Student: The target is small ribosomal subunit protein bS6 from Chloroflexota: MRDYEMIFIVHPEVDREGLSGVVEEVKGLIEANGGTVRKVEPWGLRRLAYPIQKVREGHYVYMELGLEPDGVAKVERGLKLKEQVIRHLIVRIEE

The starting nanobody is: QVQLVESGGGLVQPGRSLRLSCAASGYSSNFLLMAWYRQAPGKQRELVASILSDGTANYADSVKGRFTISRDNGKNTVYLQMNSLKPEDTAVYYCNVRSGKYWGQGTQVTVSS

Where does it sit?

Tutor: Mostly across the target's strands, which present hydrophobic I7, L89 and V91, aromatic W43 and Y62, acidic E5, E41 and E64, and basic R46 and R87. The site extends to the target's tail, I93, E94 and E95. Numbering runs sequentially along each chain, without an antibody scheme. All structures and outcomes here come from computational prediction, not laboratory measurement.

Student: What happens with Y27N and F31W in the binder's CDR1?

Tutor: The pair is predicted to diminish binding sharply. Binder Y27 originally lies against target E94 and E95, while F31 only grazes target E5. Asparagine may offer too little surface, or tryptophan too much bulk, but the variant cannot be placed reliably, so its contacts give no answer. The starting design stays.

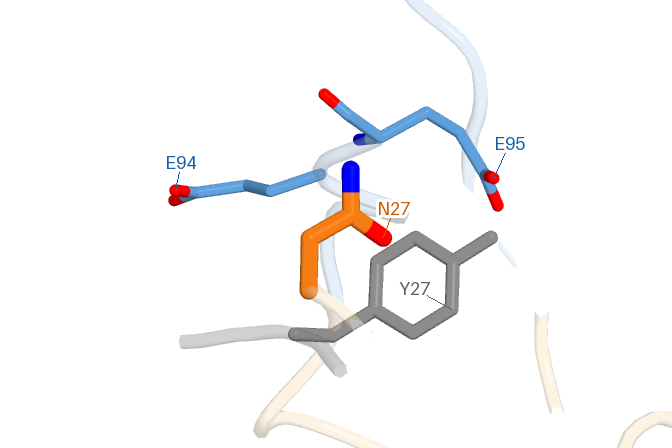
Y27N beside target E94 and E95, with the old side chain gray, the new one orange and target residues blue. Only one of the repeated predictions is pictured each time, with dashes for its possible hydrogen bonds; a bond that most other predictions lack is treated as absent in the text.

Student: And S28H in CDR1 with T56A in CDR2?

Tutor: This variant scores above the start and becomes the best design so far. Where serine hardly reaches target E94, H28 rests against it, and their backbones form a hydrogen bond. Binder V2 and Y27 also gain tail contacts. That may outweigh losing T56's hydrogen bond to target R87, though neither edit is tested alone.

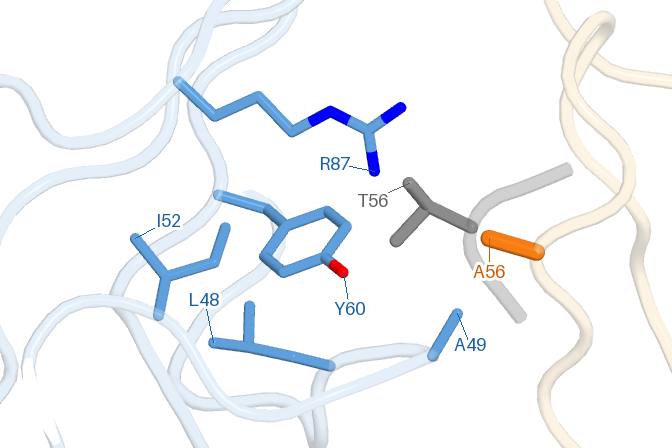
T56A among target L48, A49, I52, Y60 and R87.

Student: From there, what about H28I and S29Y?

Tutor: Predicted binding is much weaker. Y29 spreads over target R92, I93 and E94, more than serine covers, but I28 loses the backbone bond to E94, and binder V2 and Y102 no longer lean on target E95. The added bulk may unsettle the tail.

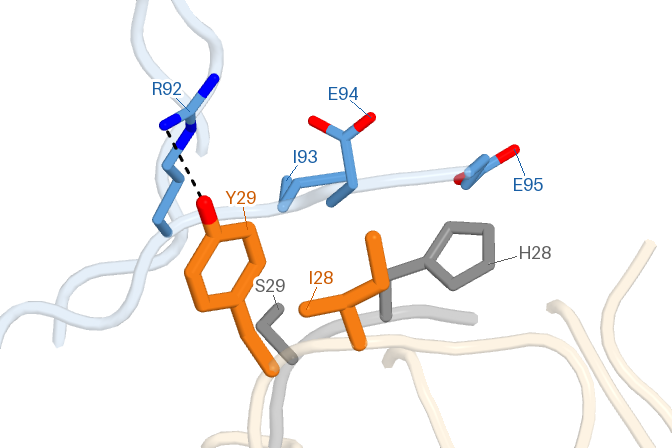
S29Y and H28I beside target R92 through E95.

Student: How does S29I with L32S fare?

Tutor: It scores far below the best design so far, and its placement is uncertain. Beforehand, binder S29 hydrogen-bonds to target R92's backbone, and L32 nestles among target residues including I7, L89 and V91. Serine probably cannot cover that hydrophobic patch, although S29I may share the blame.

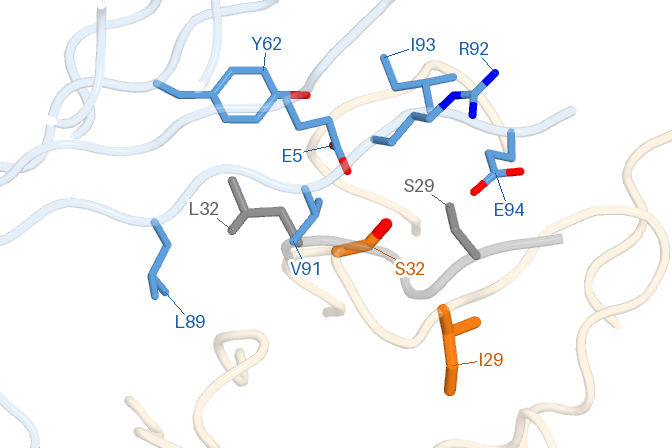
L32S and S29I laid onto the earlier design's pose, near target E5, L89, V91, R92 and E94.

Student: What about S50R in CDR2 and Y102E in CDR3?

Tutor: They are predicted to diminish binding greatly. S50 scarcely meets the target, whereas R50 reaches its W43 and forms a salt bridge with its E41. But the binder shifts, losing tail contacts that include Y102's hydrogen bond to target E95, which glutamate might repel. A new salt bridge need not improve the whole interface.

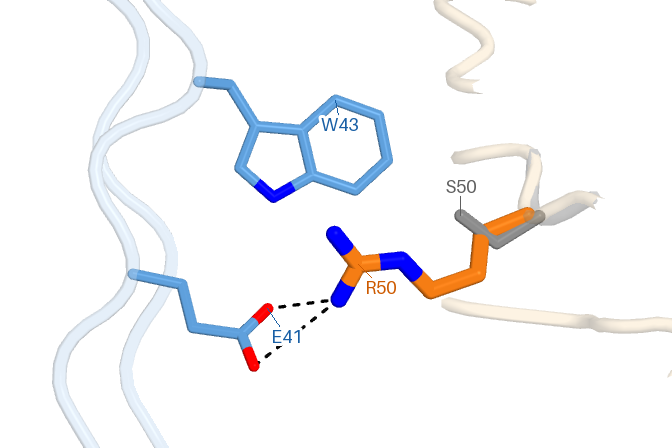
S50R with target E41 and W43, the old binder laid onto the new pose.

Student: And S29G with S53V in CDR2?

Tutor: This variant is predicted to bind more tightly, so both edits carry forward. Glycine gives up serine's bond to target R92, while binder Y27 gains one to target E94's backbone. Valine, like serine, only skims target L89 and V91. A nonpolar group may suit that patch, but the contacts don't clearly explain the gain.

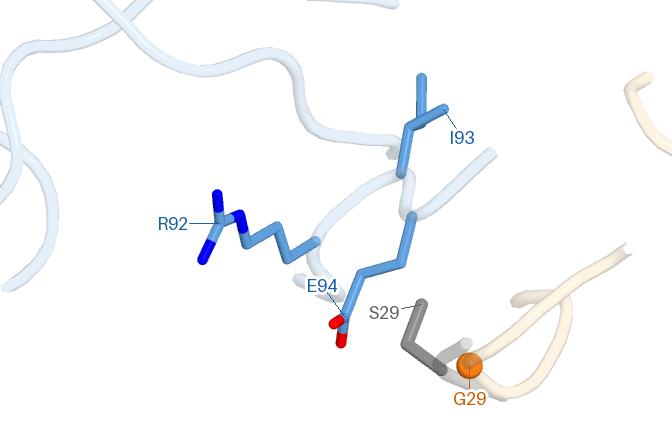
S29G beside target R92, I93 and E94.

Student: What does A56N do alone?

Tutor: Predicted binding is essentially unchanged, and alanine stays. It only brushes target A49, whereas asparagine hydrogen-bonds to that residue's backbone and to target Y60. Those bonds may merely repay the cost of taking polar groups out of water.

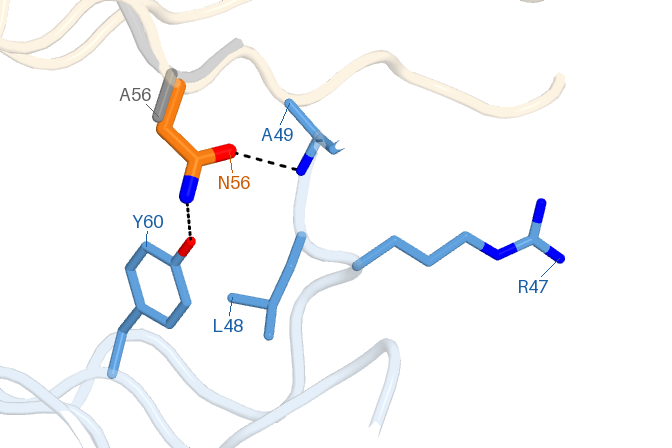
A56N among target R47, L48, A49 and Y60.

Student: How about H28T and V53F?

Tutor: The variant scores below the best design so far. F53 meets target V91 more fully than valine does, but T28 loses the backbone bond to target E94, and binder L52 leaves target L89. The ring may crowd its neighbours, or losing histidine may be the cost.

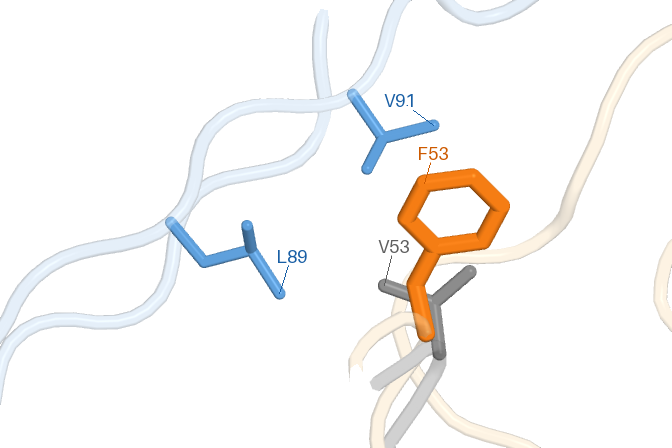
V53F beside target L89 and V91.

Student: What about L33E in CDR1?

Tutor: It is predicted to boost binding, and joins the best design so far. Glutamate keeps leucine's contact with target W43 and adds a salt bridge to target R46. Its carbon stem seems to suit the ring while its charged tip reaches the arginine, apparently outweighing binder N58's lost hydrogen bond to target R47.

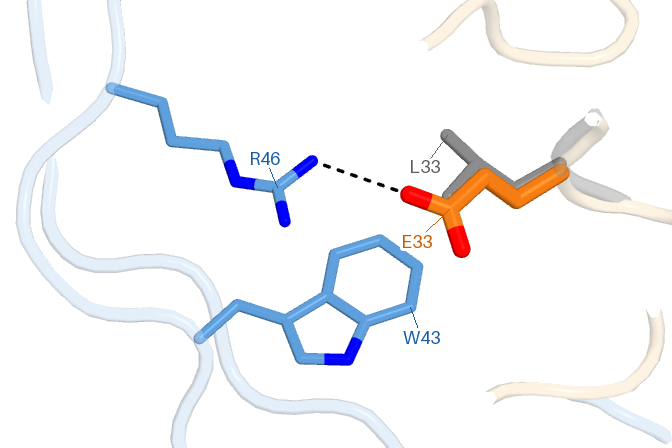
L33E beside target W43 and R46.

Student: Suppose G29S puts the serine back?

Tutor: The variant scores about level, so glycine remains. Serine adds hydrogen bonds to the backbones of target R92 and E94, while binder Y27 loses its own to E94. That looks like an even trade, and hints that S53V mattered more in the earlier pair, although the binder now also has E33.

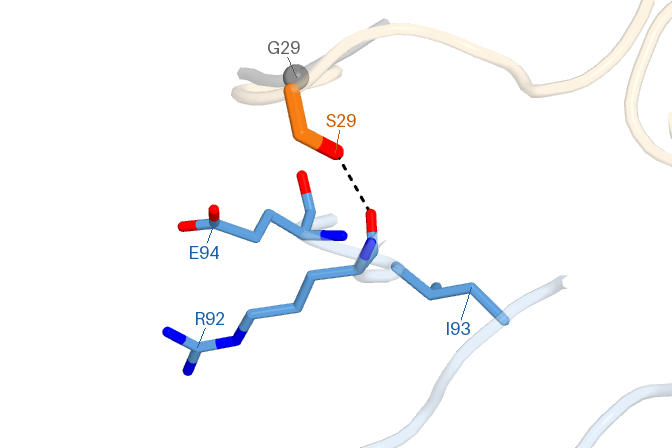
G29S beside target R92, I93 and E94.

Student: And L32D together with L52V in CDR2?

Tutor: That variant is predicted to bind far more weakly, with no dependable arrangement on the target. Both leucines normally touch target L89, with L32 also covering I7 and V91, and L52 reaching W43. Burying a charge there is probably costly, and valine has less reach, but their effects cannot be separated.

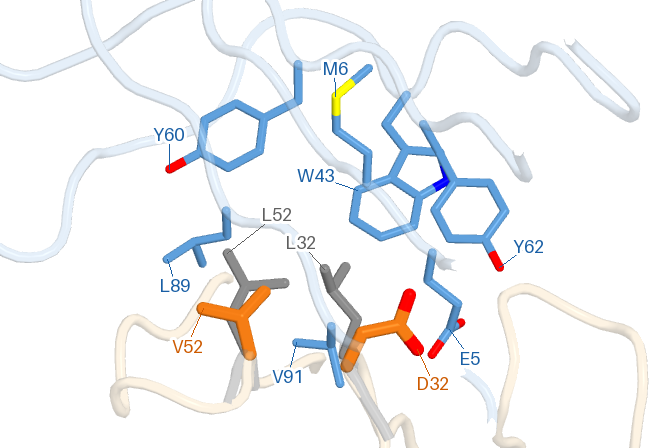
L32D and L52V laid onto the earlier design's pose, near target E5, W43, L89 and V91.

Student: What does A56V do?

Tutor: It makes little predicted difference and is not kept. Valine sits against target A49 more fully than alanine does. With asparagine also neutral, extra contact at this edge seems to be worth little.

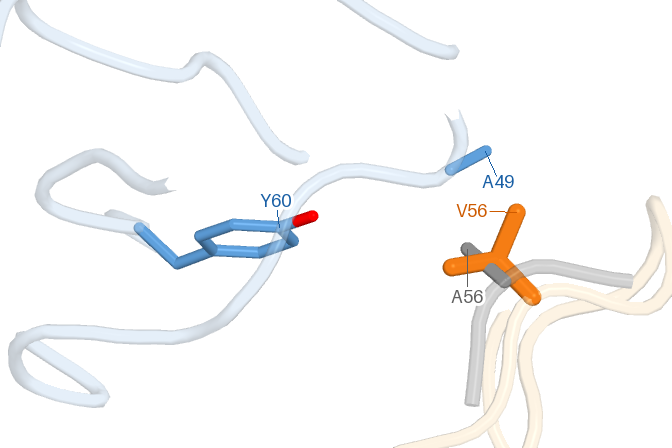
A56V beside target A49 and Y60.

Student: What about S99K and Y102S, both in CDR3?

Tutor: Together they score far below the best design so far. Binder S99 hydrogen-bonds to target E41 and W43, and through its backbone to K39. Lysine still touches E41 and W43, but makes none of those bonds and no salt bridge, suggesting that fit matters more here than opposite charge. Y102S also removes the bond to target E95, so either edit could be responsible.

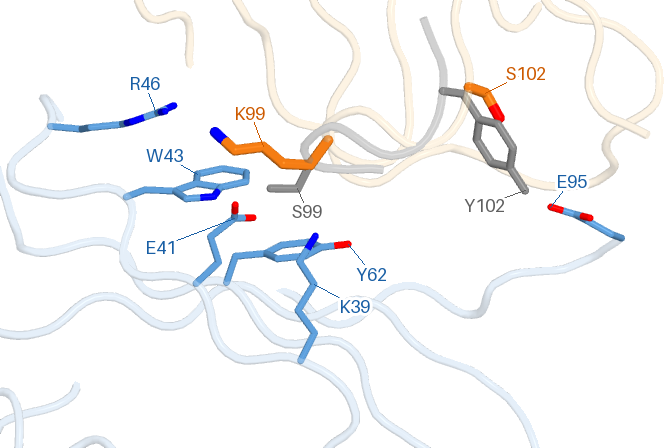
S99K and Y102S with target K39, E41, W43 and E95.

Student: And E33D with R98I in CDR3?

Tutor: Binding is predicted to diminish steeply, and the binder sits differently. R98's salt bridges to target E64 and E95 vanish, with isoleucine lying on target L89 and V91 instead. Binder D33 pairs with target R87 rather than R46. Losing the positive charge plausibly removes an anchor that orients the binder, though E33D may contribute.

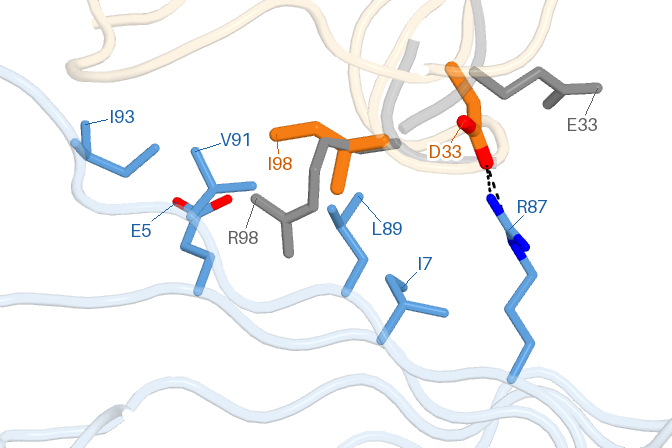
R98I and E33D near target R87, L89 and V91, the old binder laid onto the new pose.

Student: How do F31D and L52I fare?

Tutor: They score well below the best design so far, a large drop. Where F31 grazes target E5, aspartate brings a like charge close, probably causing repulsion. I52 keeps target W43 but exchanges L89 for Y60, and binder V2 and Y27 lose tail contacts, so charge may be only part of it.

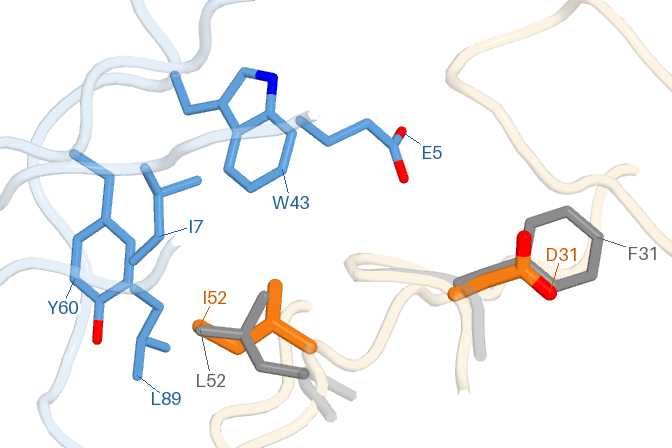
L52I and F31D among target E5, I7, W43, Y60 and L89.

Student: What about G29A with Y102R?

Tutor: This variant is predicted to bind much more weakly. Alanine adds contact with target E94, but arginine finds no lasting partner in place of tyrosine's bond to target E95. The binder shifts, Y27 loses tail contacts, and R98 pairs with target E41. Positive charge near the acidic tail apparently isn't enough.

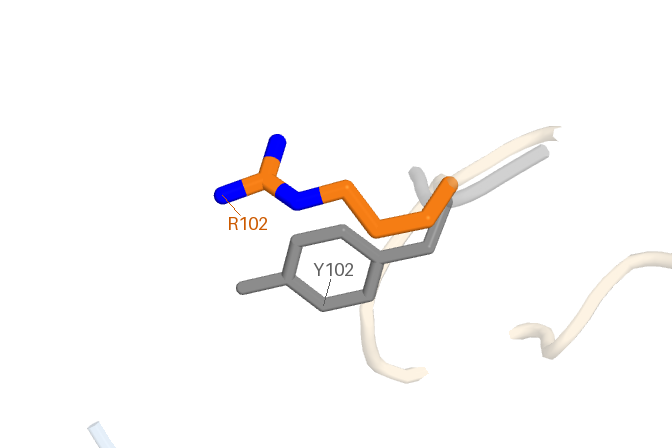
Y102R, the old binder laid onto the new pose, with no target residue near enough to draw.

Student: And Y27W with E33D?

Tutor: The pair is predicted to diminish binding. Tryptophan covers the same tail residues as tyrosine but lacks its hydrogen bond to target E94. Aspartate still touches target W43 but loses the bridge to R46, presumably being too short. Binder R98's bridge to target E95 goes too, and either edit could account for the decline.

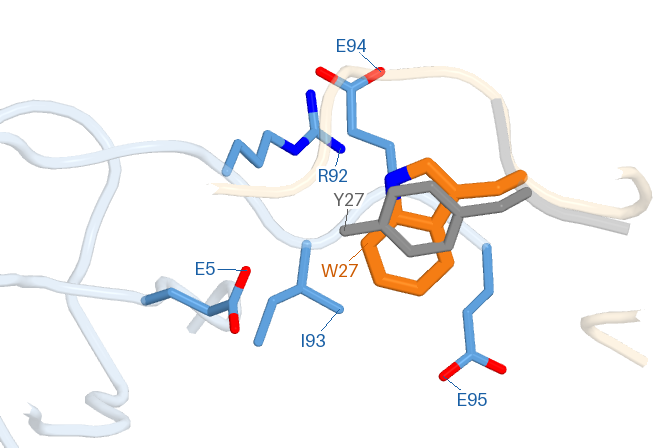
Y27W with target E5 and R92 through E95.

Student: What does H28K do?

Tutor: It scores about the same, so histidine stays. Lysine lies less closely against target E94 but preserves the backbone bond, and binder G29 adds another. The isoleucine and threonine variants both lose that bond, which suggests that backbone pairing matters more than the histidine ring.

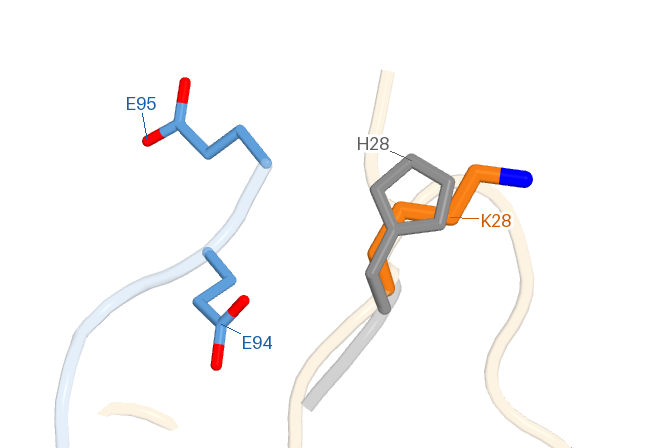
H28K beside target E94 and E95.

Student: Which design is best overall?

Tutor: The one carrying S28H, S29G, L33E, S53V and T56A. It is predicted to bind far more tightly than the start, with a confidently modelled interface: QVQLVESGGGLVQPGRSLRLSCAASGYHGNFLEMAWYRQAPGKQRELVASILVDGAANYADSVKGRFTISRDNGKNTVYLQMNSLKPEDTAVYYCNVRSGKYWGQGTQVTVSS

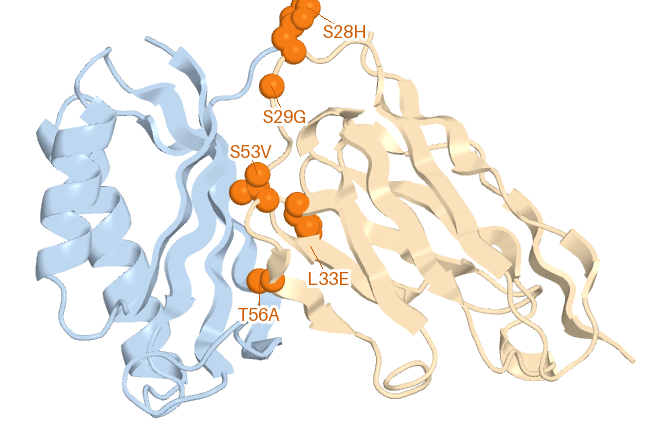
The whole final complex, with the target pale blue, the binder pale orange and side chains that differ from the start as orange spheres.

Student: So what does this target want from a binder?

Tutor: The predictions favor a hydrophobic centre with well-placed charges around it. Binder L32 covers target I7, L89 and V91, and L52 spans target W43 and L89. Glutamate at binder position 33, the only gain traced to a single edit, reaches target R46. Binder D54 pairs with target R87, and R98 with target E64 and E95, while small, polar S99 bonds to target E41 and W43.

They also favor holding the target's tail, with tyrosines at binder positions 27 and 102, histidine or lysine at 28 preserving the backbone bond, and glycine or serine at 29. Position 56 accepts alanine, asparagine or valine.

The cautions are less certain because they come from paired edits. In the binder, the predictions disfavor polar residues at 32, an acid at 31, the shorter acid at 33, bulk at 29 or 99, replacing R98 or Y102, and adding a contact at the expense of those along the target's tail.